The target is a tail fiber protein.

Target sequence: MTIFIIDGTNPIMDAVGDQPTERSITLQNKGLSDITEPFTQVLVQAGQKVTFTLIGDEAHKQLLDNLDQINGLKGNVLQIVPTEAEEPTVPASGL

Starting binder sequence: SKKRIVIPAPDEEEAKKEVERLRKELEKLSDGGKRYEVYYNEWVDSDGDVFYPVIIEEIEDED

All structures and effects on binding described here are computed, and none has been tested experimentally.

## Mutant 1

Problem: Is the binder edit p.Trp43Thr positive, negative or null for predicted affinity?

Solution: Negative, most likely, so the starting binder remains the working design. Its Trp43, on the third strand, lies against target Pro38, Phe39, Gln62 and Asn66, whereas threonine reaches only Phe39. Binder Asn41 also loses a hydrogen bond to the target backbone. A few contacts form elsewhere, but they apparently cannot replace the coverage of a broad aromatic ring.

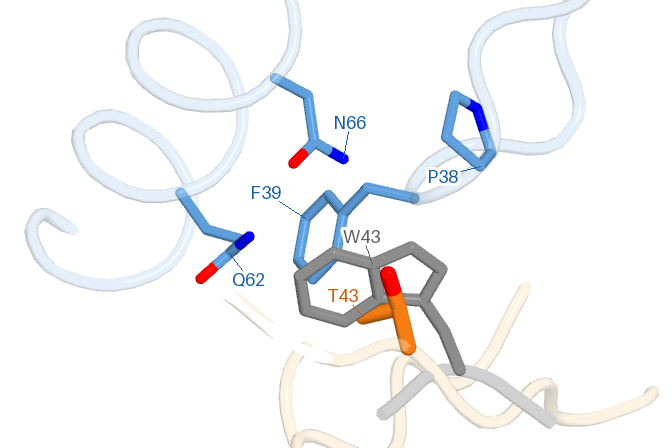
The p.Trp43Thr edit, with the old side chain in gray, the new one in orange and target Pro38, Phe39, Gln62 and Asn66 in blue. These views use one predicted model apiece and draw its polar contacts as dashes; the text goes by what most predictions agree on, which may be fewer bonds.

## Mutant 2

Problem: What's the modeled binding outcome of p.Arg4Tyr/p.Ile7Lys/p.Leu29Lys?

Solution: A large reduction, and the edits are dropped. On the binder's first strand, Arg4 hydrogen-bonds to the backbone of target Thr40 and Gln41, and Ile7 touches target Ile55. Leu29, in the binder's helix, has no stable contact. The mutant cannot be placed reliably on the target, so no new contacts point to a culprit.

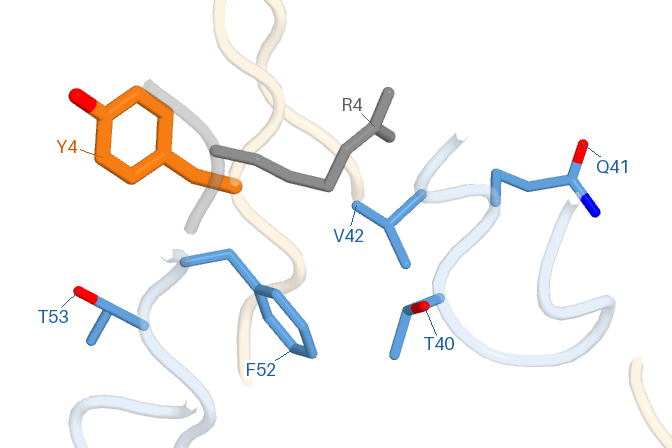
The p.Arg4Tyr edit, overlaid on the earlier pose beside target Thr40, Gln41, Val42, Phe52 and Thr53.

## Mutant 3

Problem: After p.Asp31Trp/p.Asn41His/p.Trp43Phe, is binding expected to go down?

Solution: No, it is predicted to go up instead, and this becomes the working design. Binder Phe43 covers the same four target residues as tryptophan, suggesting that one ring is enough. In a binder loop, His41 keeps asparagine's hydrogen bond to the target Phe39 backbone, loses the one to Pro38, and adds a bond to target Gln41 and packing against Phe39. Binder loop residue 31 makes no lasting contact in either form. No single edit can take the credit.

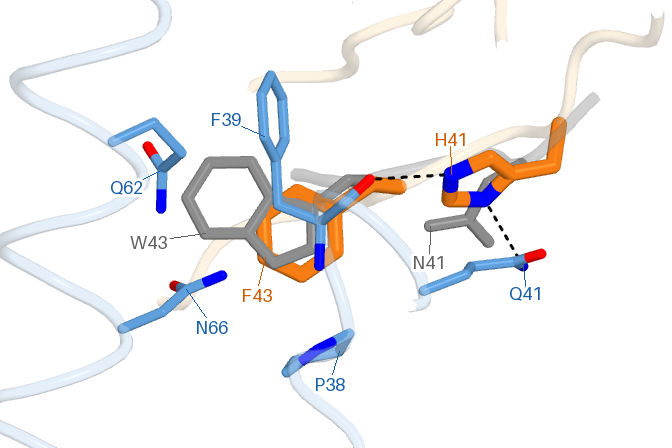
The p.Trp43Phe/p.Asn41His edits with target Pro38, Phe39, Gln41, Gln62 and Asn66.

## Mutant 4

Problem: How does p.Val6Thr/p.His41Asp/p.Pro53Tyr rate for predicted affinity: positive, negative or null?

Solution: Strongly negative, most likely, and the working design stands. Binder Val6 pairs its backbone with target Thr53 and Ile55 while its side chain meets Thr40 and Leu54. Binder His41 and fifth-strand Pro53 both rest on target Phe39. Added polarity, charge or bulk could each upset this packing, but the mutant has no dependable modeled position to inspect.

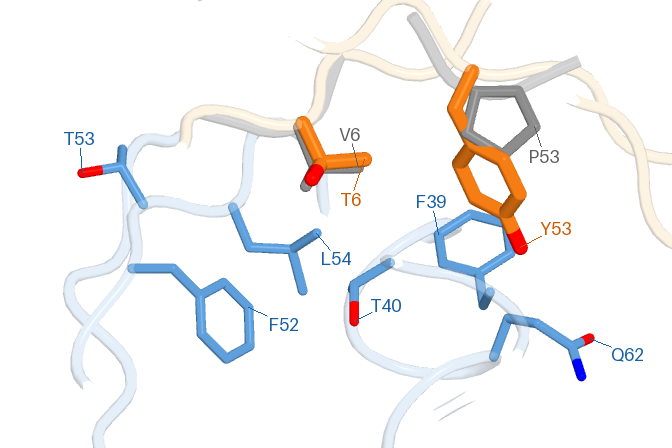
The p.Val6Thr/p.Pro53Tyr edits, overlaid on the earlier pose near target Phe39, Thr40, Thr53 and Leu54.

## Mutant 5

Problem: What does p.Leu29Lys/p.Trp31Gly/p.His41Asn do to computed binding?

Solution: It brings no meaningful shift, so the edits are not kept. Binder residue 29 trades leucine's contact with target Pro11, present in the working design, for a salt bridge from lysine to target Asp14. Binder Asn41 again bonds to the backbone of target Pro38 and Phe39. Binder Gly31 is as uninvolved as tryptophan, suggesting that this loop position matters little.

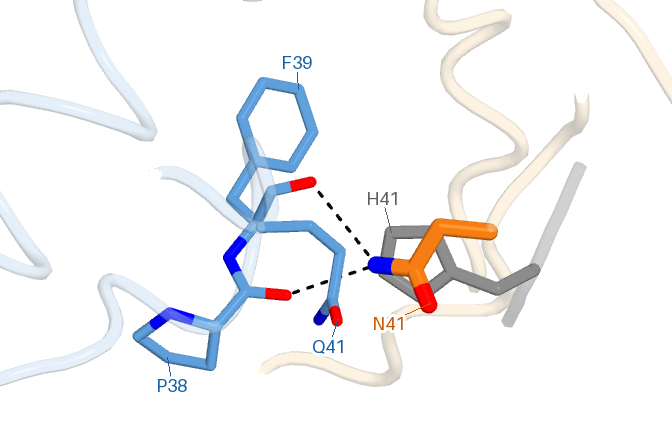
The p.His41Asn edit beside target Pro38, Phe39 and Gln41.

## Mutant 6

Problem: Does predicted binding fall after p.Val6Tyr/p.Pro53Trp/p.Ile56Met?

Solution: Yes, it falls steeply, and the mutant is set aside. In the working design, Val6 sits against target Thr40 and Leu54, Pro53 against target Phe39, and fifth-strand Ile56 against target Ile12. Two large rings in place of compact residues may crowd the interface, though no trustworthy complex emerges to confirm it.

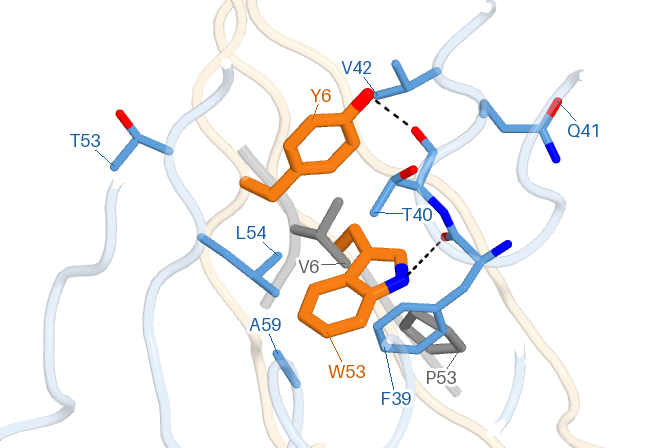
The p.Val6Tyr/p.Pro53Trp edits with target residues including Phe39, Thr40, Leu54 and Ala59.

## Mutant 7

Problem: Is p.Tyr36Phe positive, negative or null for modeled affinity?

Solution: Null, most likely, and the working design keeps Tyr36 on its second strand. Either ring leans on target Ile12. The edit removes only a hydroxyl group, which this nonpolar contact does not seem to need.

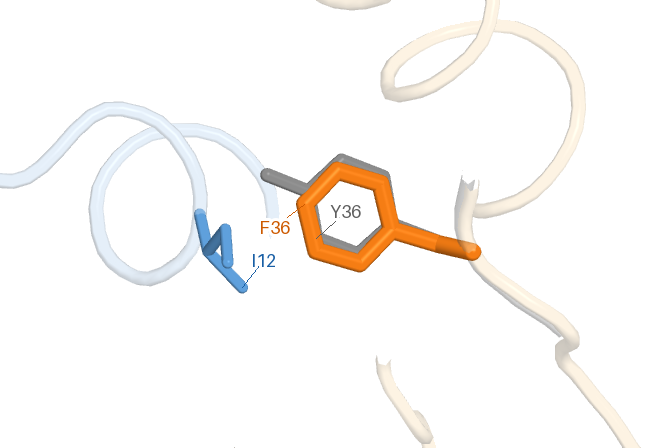
The p.Tyr36Phe edit next to target Ile12.

## Mutant 8

Problem: What's the predicted binding outcome of p.Lys2Glu/p.Arg21Ile/p.Glu25Lys?

Solution: No meaningful shift, and none of the edits is carried forward. In the binder's helix, replacing Arg21 removes hydrogen bonds to the backbone of target Ala15 and Val16, and replacing Glu25 ends a glancing contact with Ala15. Binder residue 2 has no regular partner before or after. The lost bonds may be worth little because water can satisfy the same groups.

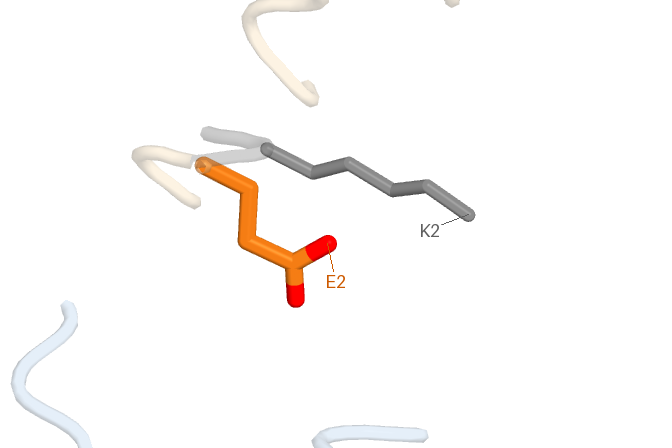
The p.Lys2Glu edit, with no target residue near enough to draw.

## Mutant 9

Problem: With p.Val6Phe, is binding expected to weaken?

Solution: Yes, it is predicted to weaken, so Val6 stays. Phenylalanine retains the backbone pairing with target Thr53 and Ile55 and the packing against Thr40 and Leu54. However, binder Arg4, Pro8 and Phe51 lose touch with target Phe52, Ile55 and Phe39, respectively. The larger side chain probably fits only by nudging its neighbors off the target.

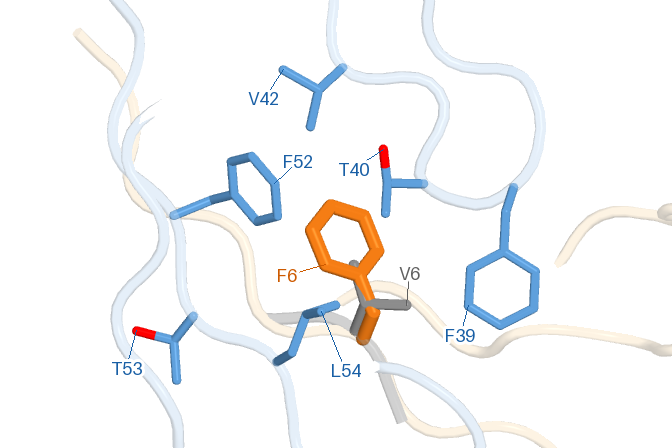
The p.Val6Phe edit among target Phe39, Thr40, Val42, Phe52, Thr53 and Leu54.

## Mutant 10

Problem: Would you rate p.Ile5Val/p.Val6Met/p.Phe43Glu as positive, negative or null for computed affinity?

Solution: Very negative, most likely, and the edits are discarded. Binder Ile5 touches target Ile12, Met13 and Thr53 in the working design. The mutant shortens it, lengthens its neighbor at position 6, and puts a charge where binder Phe43 covers target Pro38 and Phe39. The latter two changes are plausible causes, but the modeled placement is too uncertain to tell.

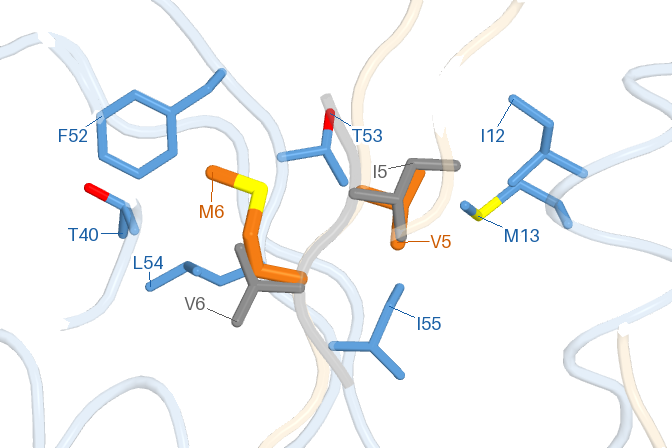
The p.Val6Met/p.Ile5Val edits near target Ile12, Met13, Thr40, Thr53 and Leu54.

## Mutant 11

Problem: What happens to modeled binding with p.Ile5Tyr/p.Val6Phe/p.His41Lys?

Solution: It drops sharply, leaving the working design unchanged. Two rings enter the binder strand that pairs with target Thr53 and Ile55, and flexible lysine replaces the histidine bonded to target Phe39 and Gln41. No reliable arrangement of the complex results. Since p.Val6Phe alone costs less, the other edits probably add to the damage, singly or together.

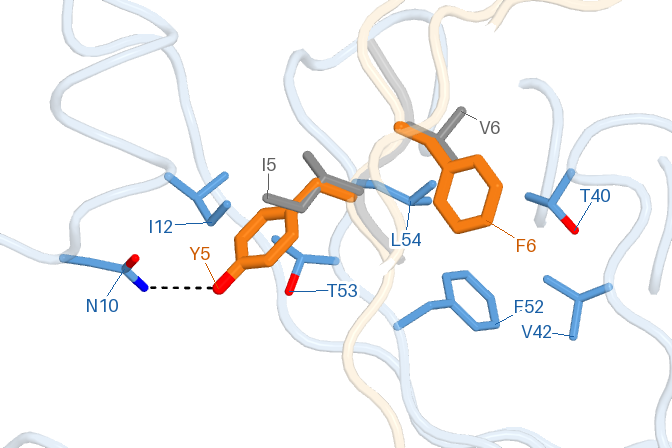
The p.Val6Phe/p.Ile5Tyr edits near target Asn10, Ile12, Thr40, Thr53 and Leu54.

## Mutant 12

Problem: After p.Leu26Phe, does predicted binding go down?

Solution: No, it stays level, and Leu26 is retained. From the binder's helix, leucine touches target Ile12 and Ala15, while phenylalanine makes no consistent contact. Losing that packing at no clear cost suggests that it is a minor part of the interface.

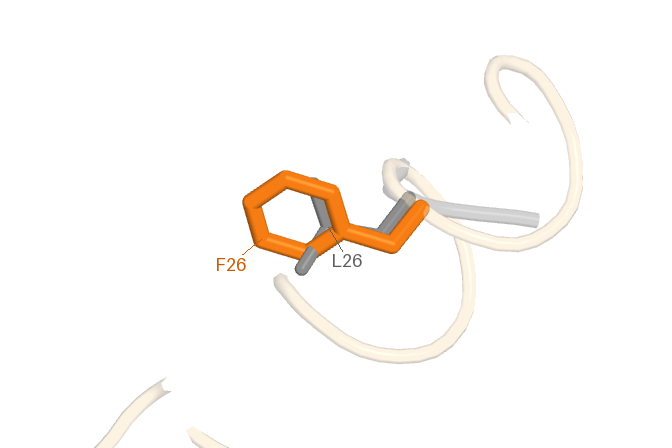
The p.Leu26Phe edit, with the old binder overlaid on the new pose and no target residue close enough to draw.

## Mutant 13

Problem: For predicted affinity, is p.Arg4Tyr/p.Ile5Tyr/p.Phe43Tyr positive, negative or null?

Solution: Negative, most likely, so the tyrosines are not adopted. Binder Tyr4 keeps arginine's contacts, Tyr5 adds a hydrogen bond to target Asn10, and Tyr43 swaps packing against target Asn66 for a hydrogen bond to it. These contacts do not explain the decline. In general, a new hydrogen bond need not repay the cost of taking its partners out of water.

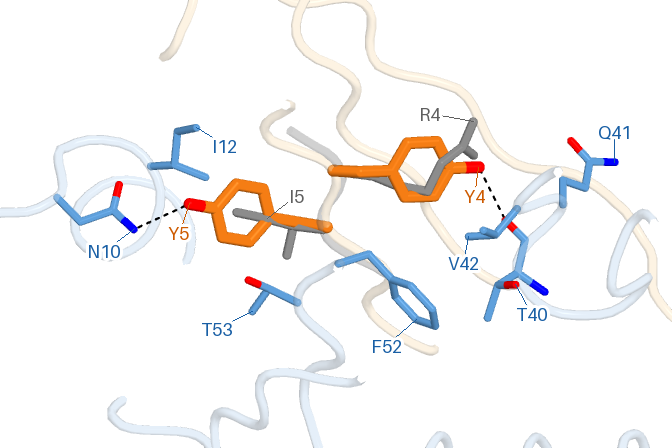
The p.Arg4Tyr/p.Ile5Tyr edits with target Asn10, Ile12, Thr40, Val42, Phe52 and Thr53.

## Mutant 14

Problem: What's the computed binding outcome of p.Phe51Trp?

Solution: An improvement, and Trp51 joins the working design. On the binder's fourth strand, Phe51 touches target Phe39 and Gln62. Tryptophan keeps both contacts and extends to Glu58 and Ala59 on the target helix. Its double ring probably helps by covering more of the surface between that helix and the Phe39 loop.

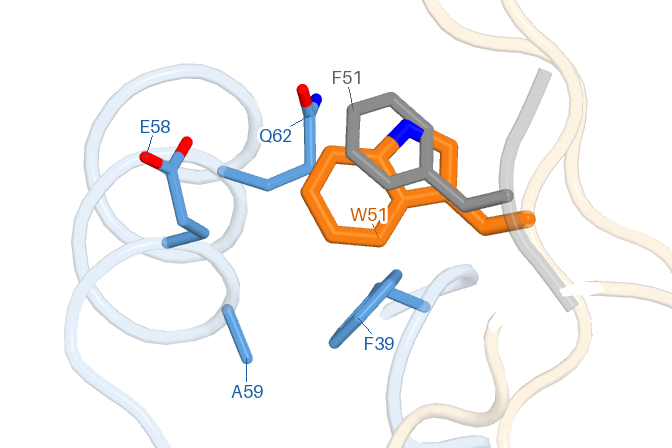
The p.Phe51Trp edit with target Phe39, Glu58, Ala59 and Gln62.

## Mutant 15

Problem: Is binding expected to decline after p.Ile7Phe/p.Phe43Trp/p.Trp51Phe?

Solution: Yes, a decline is predicted, and the working design stands. Binder Phe7 and Trp43 keep their predecessors' partners, but Phe51 no longer reaches target Glu58 or Ala59. Binder Ile5, Pro8 and Arg21 also lose contacts. Giving up Trp51 probably accounts for at least part of the loss, since that exchange has been tested alone.

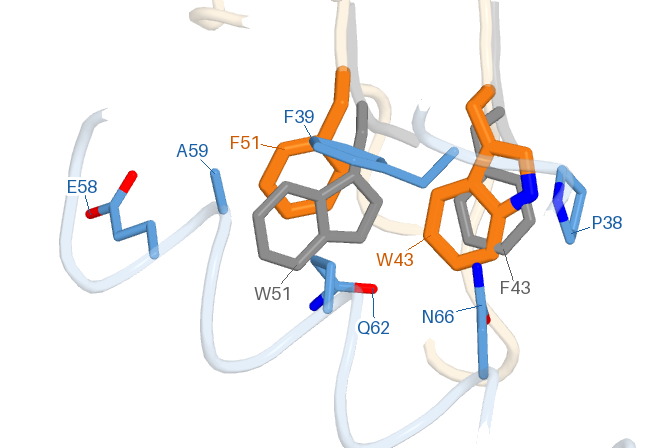
The p.Phe43Trp/p.Trp51Phe edits with target Pro38, Phe39, Glu58, Ala59, Gln62 and Asn66.

## Mutant 16

Problem: How does p.His41Asn alone rate for modeled affinity: positive, negative or null?

Solution: Null, most likely, and binder His41 stays. Asparagine keeps the bond to the target Phe39 backbone and trades the one to Gln41 for one to the Pro38 backbone. It no longer packs against Phe39, and binder Trp51 slips off target Ala59. The two residues seem nearly interchangeable, so histidine is unlikely to explain the gain in mutant 3 by itself.

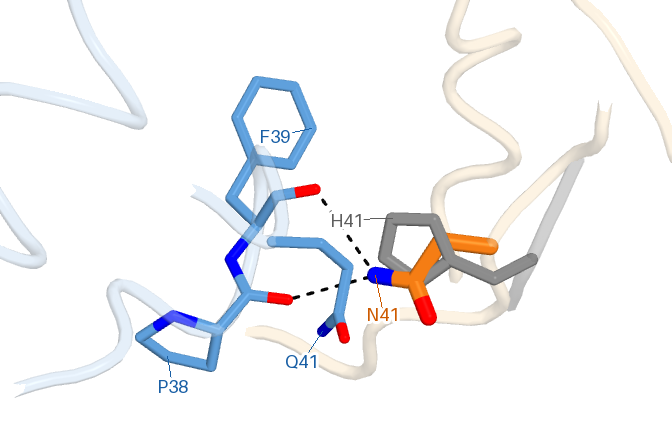
The p.His41Asn edit facing target Pro38, Phe39 and Gln41.

## Mutant 17

Problem: What's the expected binding outcome of p.Ile5Val/p.Ile7Lys/p.Leu29Lys?

Solution: An improvement, and all three edits enter the working design. Binder Val5 touches target Met13 and Ile55 as well as Ile12 and Thr53, which are isoleucine's partners at this stage. Binder Lys7 keeps target Ile55 but loses Val16, and Lys29 rests on target Pro11 as leucine does. Elsewhere, binder Lys3 gains a hydrogen bond to the target Thr9 backbone, while binder Pro8 and Arg21 give up contacts. The smaller valine may let the strand settle better, but no edit is isolated. Both lysines also occur in mutant 2, so their effect evidently depends on context, or that loss comes from p.Arg4Tyr.

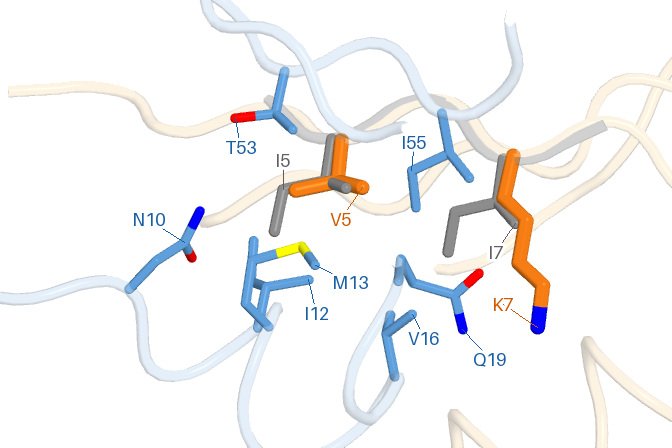
The p.Ile5Val/p.Ile7Lys edits near target Ile12, Met13, Val16, Thr53 and Ile55.

## What the predictions favor

Mutant 17 is the best design overall, with a confidently modeled interface and far better predicted binding than the start. It carries p.Ile5Val/p.Ile7Lys/p.Leu29Lys/p.Asp31Trp/p.Asn41His/p.Trp43Phe/p.Phe51Trp.

Final binder sequence: SKKRVVKPAPDEEEAKKEVERLRKELEKKSWGGKRYEVYYHEFVDSDGDVWYPVIIEEIEDED

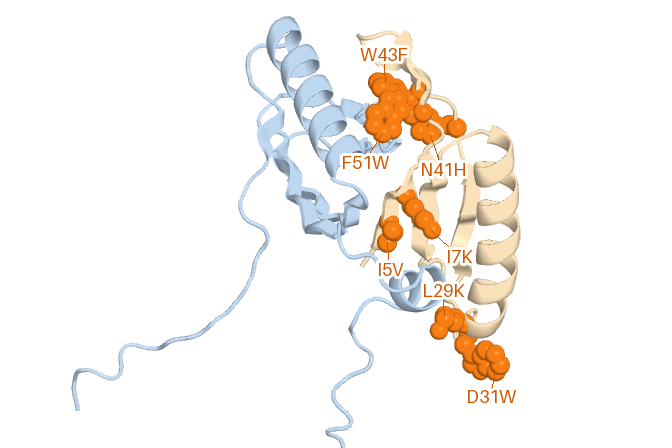
The whole final complex, with the target in pale blue, the binder in pale orange and side chains that differ from the start as orange spheres.

The predictions favor a binder whose first strand pairs with the backbone of target Thr53 and Ile55 through positions 4 and 6. Compact, branched side chains suit its middle: valine at 6, and valine or isoleucine at 5. Every mutant that puts an aromatic ring at binder positions 4 to 7 fares worse, although only p.Val6Phe is tested alone.

Aromatic rings are favored instead around target Phe39 and Gln62. Tryptophan at binder position 51 gives the only gain traced to a single edit, and phenylalanine serves well at 43, where small or charged residues are best avoided. Histidine or asparagine at binder position 41 can hydrogen-bond to the target loop's backbone. Binder Pro53 is safest left alone, though its bulky replacements appear only alongside other edits.

The binder's helix and positions 31 and 36 look more forgiving. In these models, the priority is to preserve the strand pairing and cover the Phe39 patch without crowding either.